A phenylalanine on a helix near the target's C-terminus lay beneath the CDR3 loop of the starting nanobody, with a strand from near the N-terminus running close by. The target was UPF0235 protein Lisr_2582 from Legionellales, or possibly one domain of it. Every structure and outcome here was computed, and none was measured in an assay.

Target sequence: MSSQADNDWYKILTDGIELFLYIKPGSKKNEIIGLHAGKLKIKVNSPPQEGKANKVLIKFLSSKCNIPRSRFILRKGENSRIKTLFIHCEPRQIFSALKKDLLNL

Starting nanobody: EVQLVESGGGVVQPGGSLRLSCAASGSISSRYLTAWYRQAPGKQRELVALITRGGSPNSADSVKGRFTISRVNAKDTVYLQMNSLRPEDTALYYCYMFQARIGDFDEYWGQGTLVTVSS

A model of the two together, with the target as the first chain:
């Protein structure tokens, strides 16, 4: 049974982690910049055209977390700024990779 | 500071049962995601089961139906009930508590409790 007390921007599963993201395209660089309505807000260096921001986002997180792109599954929000991204990994791998960014906000 | 103390490991025959306990100091288990990990010799540490802050349990596919995680908030204790144990379940079992928020990142590991499944 799920609870409203669970975290807003991620959900840990036994086979991976879902991230709940708010994507801002059209930026000069790729950067995690905070929260937007409880979702992890990420600027991406991509035009706002559909599909392009998704590729840039996955490439950014794949490189940052050192996880192959094939492990990333866009579950919701293909044509939306609000996205649910599943990553097939040991979940601590994501938190270790993002720790510095999260602490610097 | 949070300290995690695991107990309940031991030697058991295949098909047997054990219950692992993870006692946390500081009355925090309901504010953290809690998980059990295990590490067998020569293998990477793997997630076995988790329970969210809200109390939603989940078990890895490799142990689903056999292992059940639960939490008793009044005791600040999380349990792993292990049934139908197999030799491949032999490992050091670790309790892990975790939260990540913007600007605040905590993780705690126990020292582990050994489970040996052999005839």
């Amino acid at each position: 049974m799920s609870s409203q007390a669970d975290n807003d921007w991620y959900k840990i599963l036994t086979d991976g982690i879902e991230l709940f993201l708010y994507i801002k395209p059209g930026s000069k660089k790729n950067e995690i910049i905070g929260l937007h309505a409880g979702k992890l807000k990420i600027k991406v260096n991509s035009p706002p055209q559909e599909g392009k921001a998704n590729k840039v986002l996955i490439k950014f997180l794949s490189s940052k977390c050192n996880i192959p792109r094939s492990r990333f599954i866009l579950r919701k929000g293909e044509n939306s700024r609000i996205k649910t991204l599943f990553i097939h990994c040991e979940p601590r791998q994501i938190f270790s990779a993002l720790k510095k960014d999260l602490l610097n906000l | 500071e949070v300290q995690l103390v695991e107990s309940g490991g031991g030697v058991v025959q295949p098909g047997g049962s054990l219950r692992l306990s993870c006692a946390a100091s500081g009355s925090i288990s309901s504010r953290y995601l809690t998980a059990w990990y295990r590490q067998a010799p020569g293998k990477q540490r793997e997630l076995v089961a988790l329970i969210t802050r809200g109390g939603s349990p989940n078990s890895a596919d490799s142990v689903k139906g056999r292992f059940t995680i639960s939490r008793v908030n009044a005791k600040d204790t999380v349990y792993l009930q292990m049934n139908s144990l197999r030799p491949e379940d032999t490992a050091l079992y670790y309790c892990y508590m975790f939260q990540a928020r913007i600007g605040d990142f905590d993780e705690y590991w126990g020292q582990g409790t050994l489970v040996t499944v052999s005839s």

Residues are numbered sequentially along each chain, not by an antibody scheme. Each trial mutated the best design so far, called the reference.

## Trial 1: position 58

The first mutation put leucine in place of Asn58, a CDR2 residue resting against the target's Thr14. With it, predicted binding was about the same, and the reference stayed. Leucine touched the target's Leu13 as well as Thr14, but the binder's Leu47 and Leu50 lost their hold on that stretch, so gains and losses may have cancelled.

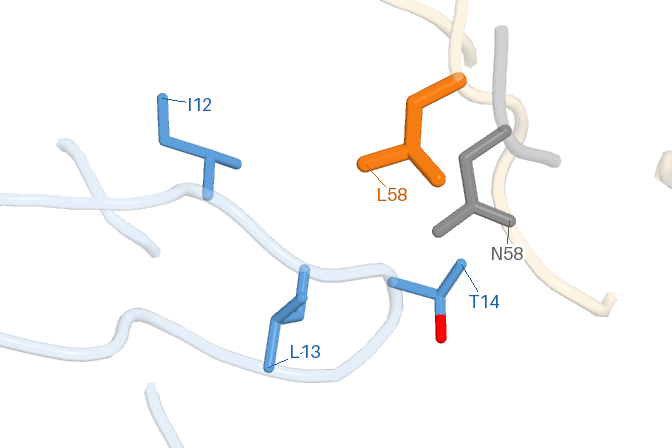
Leucine in place of Asn58 near the target's Ile12, Leu13 and Thr14, with the old side chain gray, the new one orange and target residues blue. The close-ups each come from a single predicted structure, whose polar contacts are dashed; a bond that most other predictions lack is treated as absent in the text.

## Trial 2: position 58

Aspartate in place of Asn58 put a charge beside the target's Thr14. This yielded a binder predicted to grip more firmly, which became the reference. Aspartate hydrogen-bonded to both the side chain and backbone of Thr14, and the backbone of the binder's Ser59 joined in. A short carboxylate seems well suited to accepting bonds from this loop.

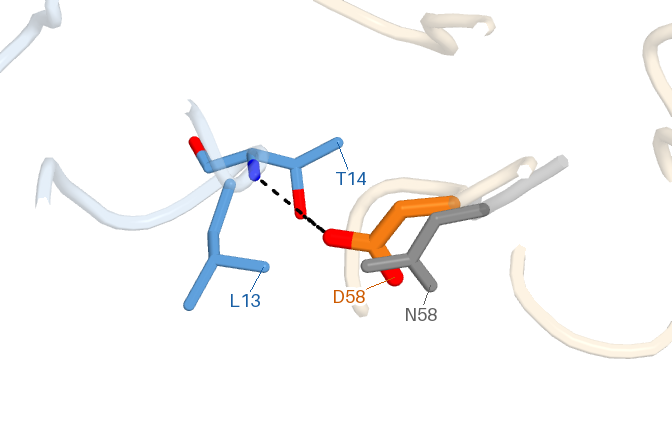
Aspartate in place of Asn58, with the target's Leu13 and Thr14.

## Trial 3: position 50

Next came tyrosine in place of Leu50, a CDR2 residue lying across the target's Ile12, Leu13 and Thr14. The predicted outcome was a loss of affinity. Tyrosine kept Ile12 and hydrogen-bonded to its backbone, but gave up Leu13 and Thr14, while the binder's Leu47 lost the target's Thr14 and Pro91. The ring probably fitted this surface less well.

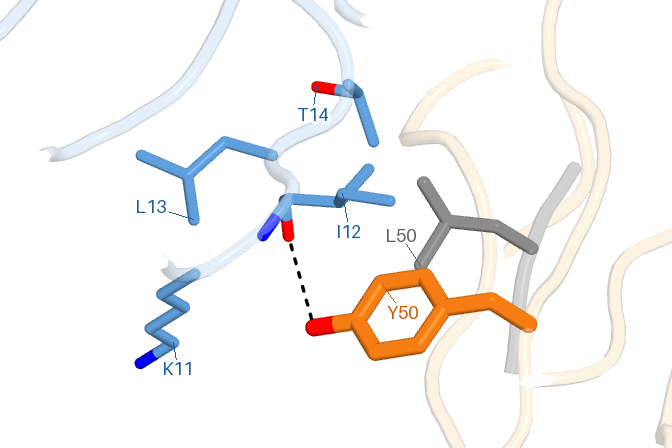
Tyrosine in place of Leu50, with the target's Lys11 through Thr14.

## Trial 4: position 103

Valine went in place of Gly103, whose backbone in CDR3 hydrogen-bonded to that of the target's Leu102. Against the reference, the prediction was far worse. No reliable binding arrangement emerged. A branched side chain may have crowded the approach or resisted a bend that glycine allows.

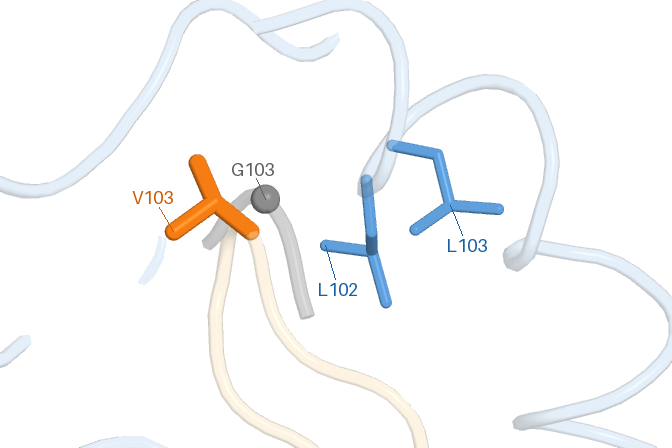
Valine in place of Gly103, with the target's Leu102 and Leu103.

## Trial 5: position 58

Tryptophan in place of Asp58 changed the residue hydrogen-bonded to the target's Thr14. Relative to the reference, this variant was expected to bind far worse. Its placement on the target was uncertain. The large ring could not offer aspartate's acceptor oxygens and may also have lacked room.

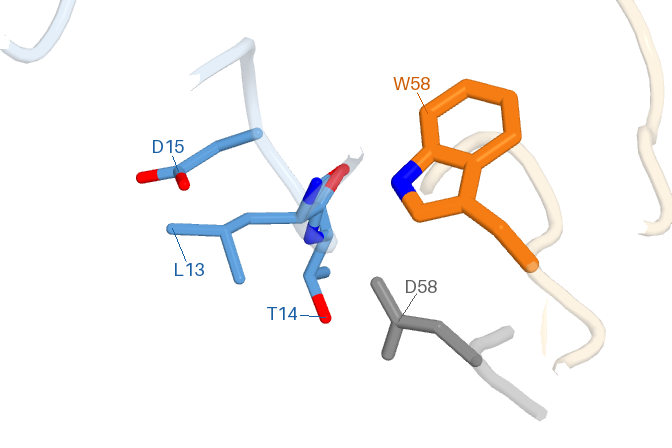
Tryptophan in place of Asp58, with the target's Leu13, Thr14 and Asp15.

## Trial 6: position 103

With aspartate in place of Gly103, the backbone partner of the target's Leu102, predicted binding was weaker. The hydrogen bond disappeared, and aspartate only grazed the target's Leu102 and Leu105. As with valine, adding a side chain seemed to interfere with a close backbone approach.

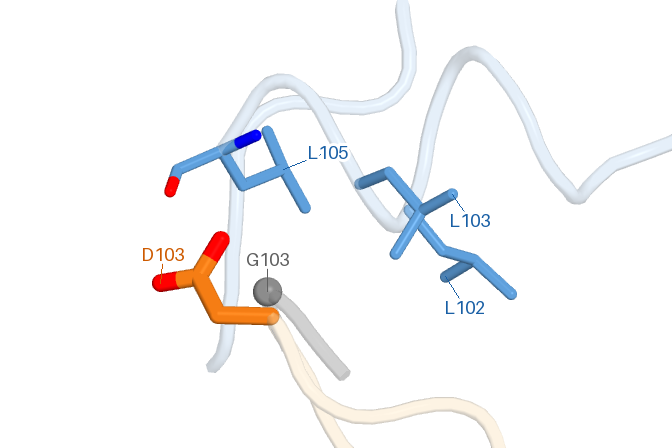
Aspartate in place of Gly103, with the target's Leu102, Leu103 and Leu105.

## Trial 7: position 50

Phenylalanine in place of Leu50 brought a nonpolar ring to the position covering the target's Ile12 through Thr14. It yielded a binder predicted to grip far less firmly, with no convincing fit. Together with tyrosine, this suggested that shape mattered here as well as hydrophobicity.

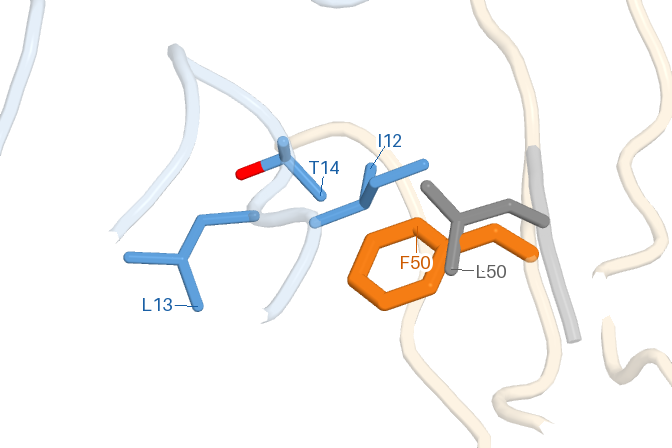
Phenylalanine in place of Leu50, with the target's Ile12, Leu13 and Thr14.

## Trial 8: position 104

Leucine went in place of Asp104, a CDR3 residue that only brushed the target's Leu103. The prediction was a gain of affinity, and the mutation was carried forward. Leucine made equally scant contact, so the contacts did not explain the result. Removing a charge near a hydrophobic surface may have helped.

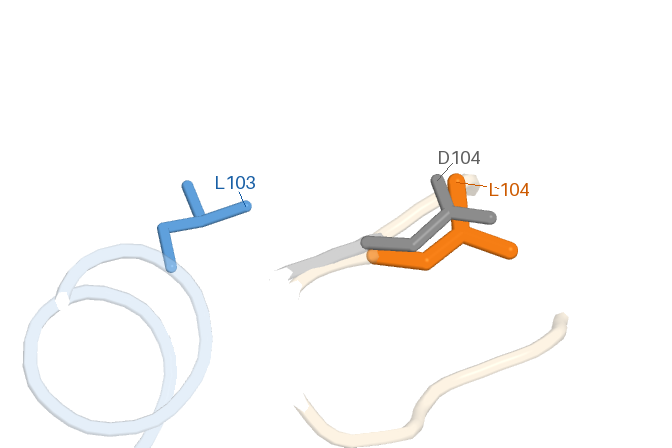
Leucine in place of Asp104, with the target's Leu103.

## Trial 9: position 98

Isoleucine in place of Phe98 shrank a CDR3 side chain lying against the target's Ile12 and Phe95. The variant was computed to be roughly equivalent to the reference, which stayed. Isoleucine lost Ile12 but kept Phe95, suggesting that an aromatic ring was dispensable here.

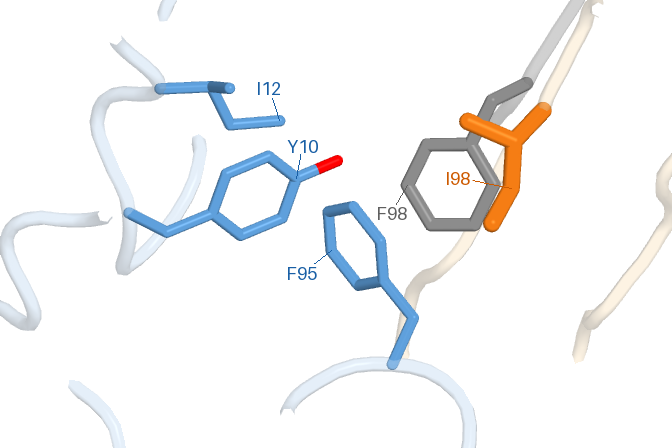
Isoleucine in place of Phe98, with the target's Tyr10, Ile12 and Phe95.

## Trial 10: position 50

Glycine in place of Leu50 removed the side chain spanning the target's Ile12 through Thr14. Relative to the reference, it was predicted to bind far worse. Glycine made no lasting contact, the binder's Phe98 lost the target's Ile12, and its Ala100 lost a backbone hydrogen bond to the target's Tyr10. Leucine had apparently helped seat the neighboring loop too.

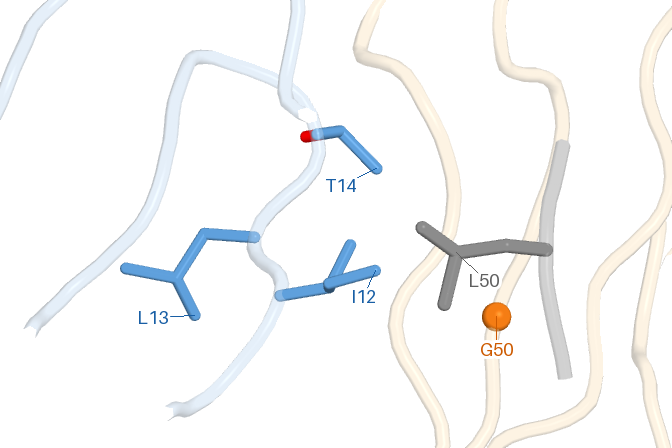
Glycine in place of Leu50, with the target's Ile12, Leu13 and Thr14.

## Trial 11: position 33

In CDR1, asparagine went in place of Leu33, which leaned on the target's Ile12. With this mutation, predicted binding was stronger, making it the new reference. Asparagine kept Ile12 and added a hydrogen bond to the target's Tyr10, against which the binder's Ala100 now settled. The polar group likely supplied a partner that leucine could not.

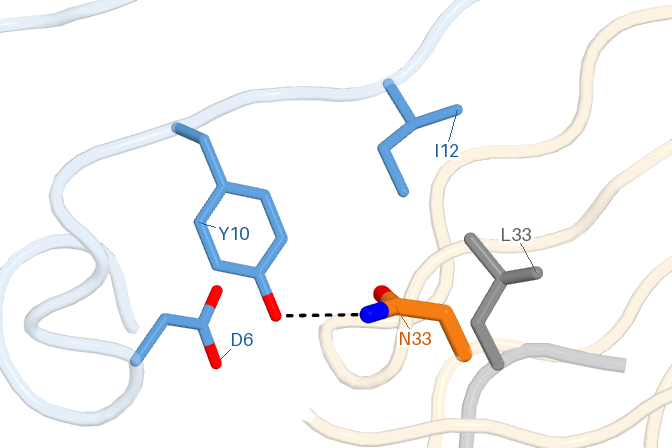
Asparagine in place of Leu33, with the target's Asp6, Tyr10 and Ile12.

## Trial 12: position 52

Methionine in place of Thr52 lengthened a CDR2 residue that had scarcely reached the target's Ile12. The resulting binder was predicted to hold far less firmly. Methionine met the target's Tyr10 and Ile12, but the binder's Asn33 lost Ile12, Leu50 lost Thr14, and Asp58 lost its bond to the Thr14 backbone. The extra bulk seemingly displaced more useful contacts.

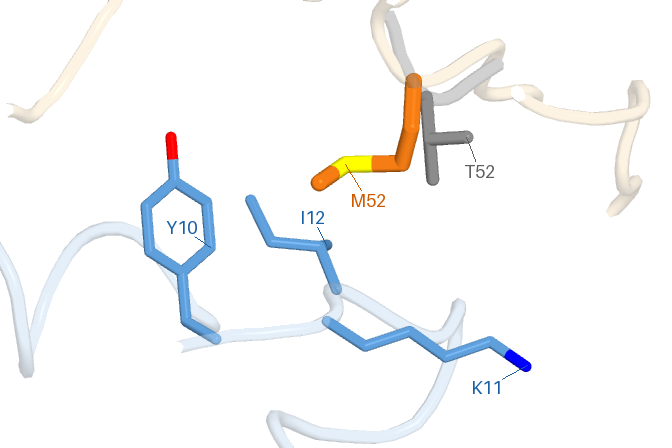
Methionine in place of Thr52, with the target's Tyr10, Lys11 and Ile12.

## Trial 13: position 103

Aspartate in place of Gly103 was tried on the updated reference, where glycine still paired with the backbone of the target's Leu102. The predicted outcome was a loss of affinity. Aspartate held no steady contact, again suggesting that the backbone bond depended on glycine.

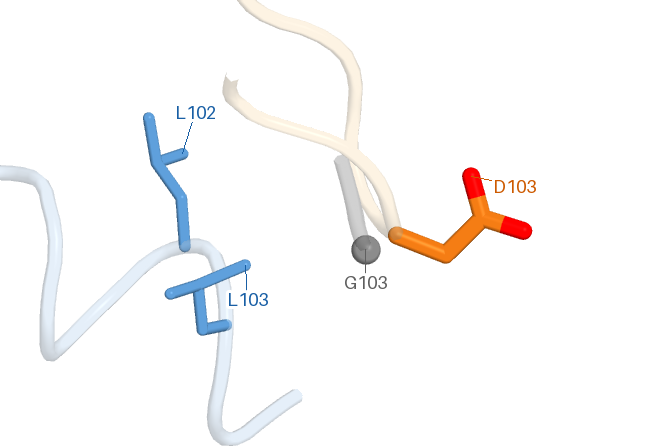
Aspartate in place of Gly103, with the target's Leu102 and Leu103.

## Trial 14: position 58

Valine went in place of Asp58, which touched the target's Leu13 and hydrogen-bonded to Thr14, while sitting near the like charge of the target's Asp15. The prediction came out far worse than the reference. Valine touched Thr14 without bonding to it, and the binder's Asn33 and Leu47 lost contacts too. Aspartate's bonds apparently outweighed any repulsion.

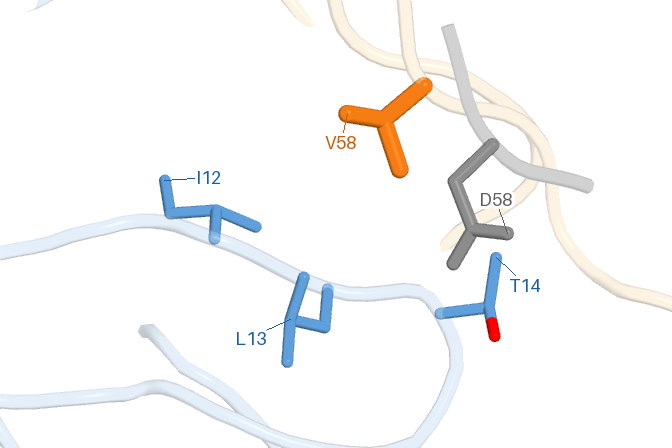
Valine in place of Asp58, with the target's Ile12, Leu13 and Thr14.

## Trial 15: position 101

Tryptophan in place of Arg101 altered a CDR3 residue that skimmed the target's Trp9 and Leu102. Relative to the reference, it was expected to bind worse. The ring lay against the target's Asp8, and the binder's Phe98 gained contact with the target's Tyr10. These contacts did not explain the decline, though losing a positive charge near Asp8 might.

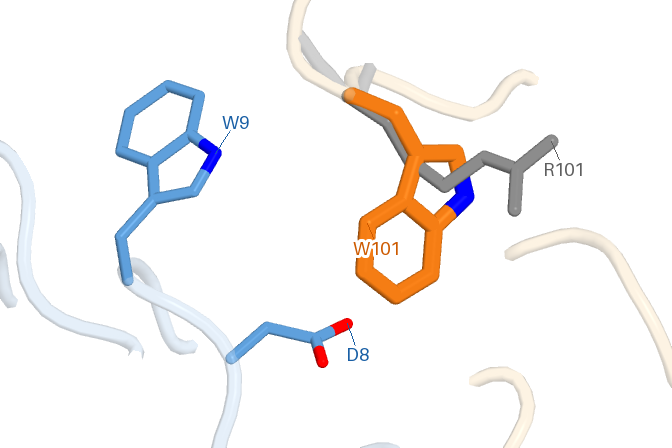
Tryptophan in place of Arg101, with the target's Asp8 and Trp9.

## Trial 16: position 50

With lysine in place of Leu50, over the target's Ile12 through Thr14, predicted binding was far weaker. No dependable complex was modelled. Burying a charge against this largely nonpolar stretch was probably costly.

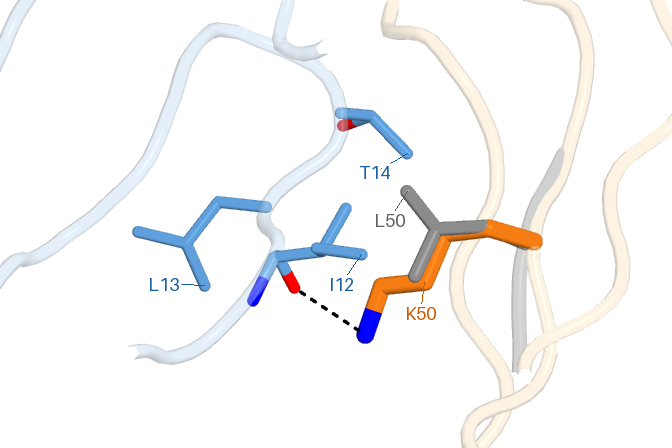
Lysine in place of Leu50, with the target's Ile12, Leu13 and Thr14.

## Trial 17: positions 33 and 98

This trial combined aspartate in place of Asn33 with isoleucine in place of Phe98. Asparagine had bonded to the target's Tyr10 and touched Ile12, while phenylalanine lay against Ile12 and Phe95. The pair yielded a binder predicted to grip more firmly, and both were kept.

Aspartate preserved asparagine's contacts, and isoleucine retained only Phe95. New hydrogen bonds joined the binder's Tyr37 to the target's Arg92, and the binder's Ala100 backbone to the target's Trp9. Isoleucine had been neutral in an earlier design, but aspartate was never tried alone, so neither could take sole credit.

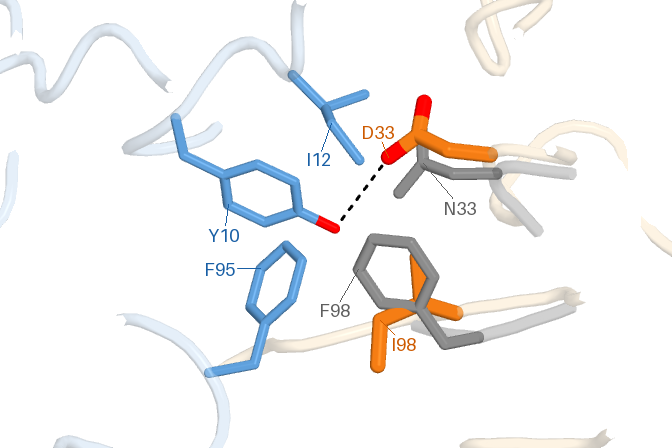
Aspartate in place of Asn33 and isoleucine in place of Phe98, with the target's Tyr10, Ile12 and Phe95.

## Trial 18: position 100

Glutamate went in place of Ala100, a CDR3 residue that nestled against the target's Tyr10 and Phe95 and bonded through its backbone to Trp9 and Tyr10. The predicted outcome was a large loss of affinity, with no trustworthy binding geometry. A long, charged side chain probably could not fit where a methyl group had met aromatic rings.

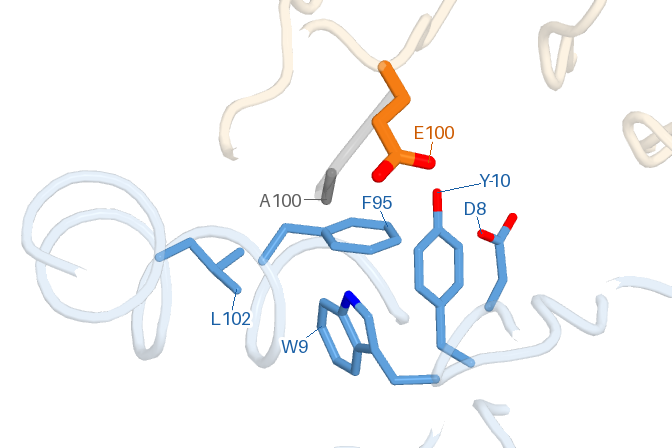
Glutamate in place of Ala100, laid onto the earlier design's pose, with the target's Asp8, Trp9, Tyr10, Phe95 and Leu102.

## What this target wants

The best design came from trial 17, carrying Asp33, Asp58, Ile98 and Leu104. It was predicted to bind far better than the start, with a confidently modelled interface.

Final nanobody: EVQLVESGGGVVQPGGSLRLSCAASGSISSRYDTAWYRQAPGKQRELVALITRGGSPDSADSVKGRFTISRVNAKDTVYLQMNSLRPEDTALYYCYMIQARIGLFDEYWGQGTLVTVSS

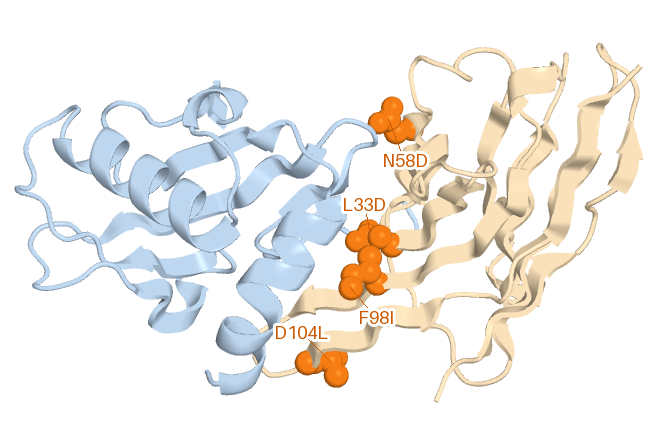
The final complex, with the target pale blue, the binder pale orange and side chains that differ from the start as orange spheres.

Along the target's N-terminal stretch, the predictions favored leucine at binder position 50, flanked by short hydrogen-bonding residues: aspartate at 58 for the target's Thr14, and asparagine or aspartate at 33 for its Tyr10. They disfavored rings, lysine or glycine at 50, tryptophan or valine at 58, and methionine at 52.

In CDR3, they favored alanine over glutamate at 100 and glycine at 103, both placing their backbones against the target. Position 98 accepted either hydrophobic residue tried against the target's Phe95, while leucine was preferred to aspartate at 104 and arginine to tryptophan at 101. The binder's Tyr37, Tyr96 and Trp109 surrounded the target's Arg92, and its Ile102 and Phe105 added hydrophobic contact, though none of these was varied. Overall, the predictions favored a close fit with well-placed hydrogen bonds, and avoiding added bulk or charge where the backbones meet.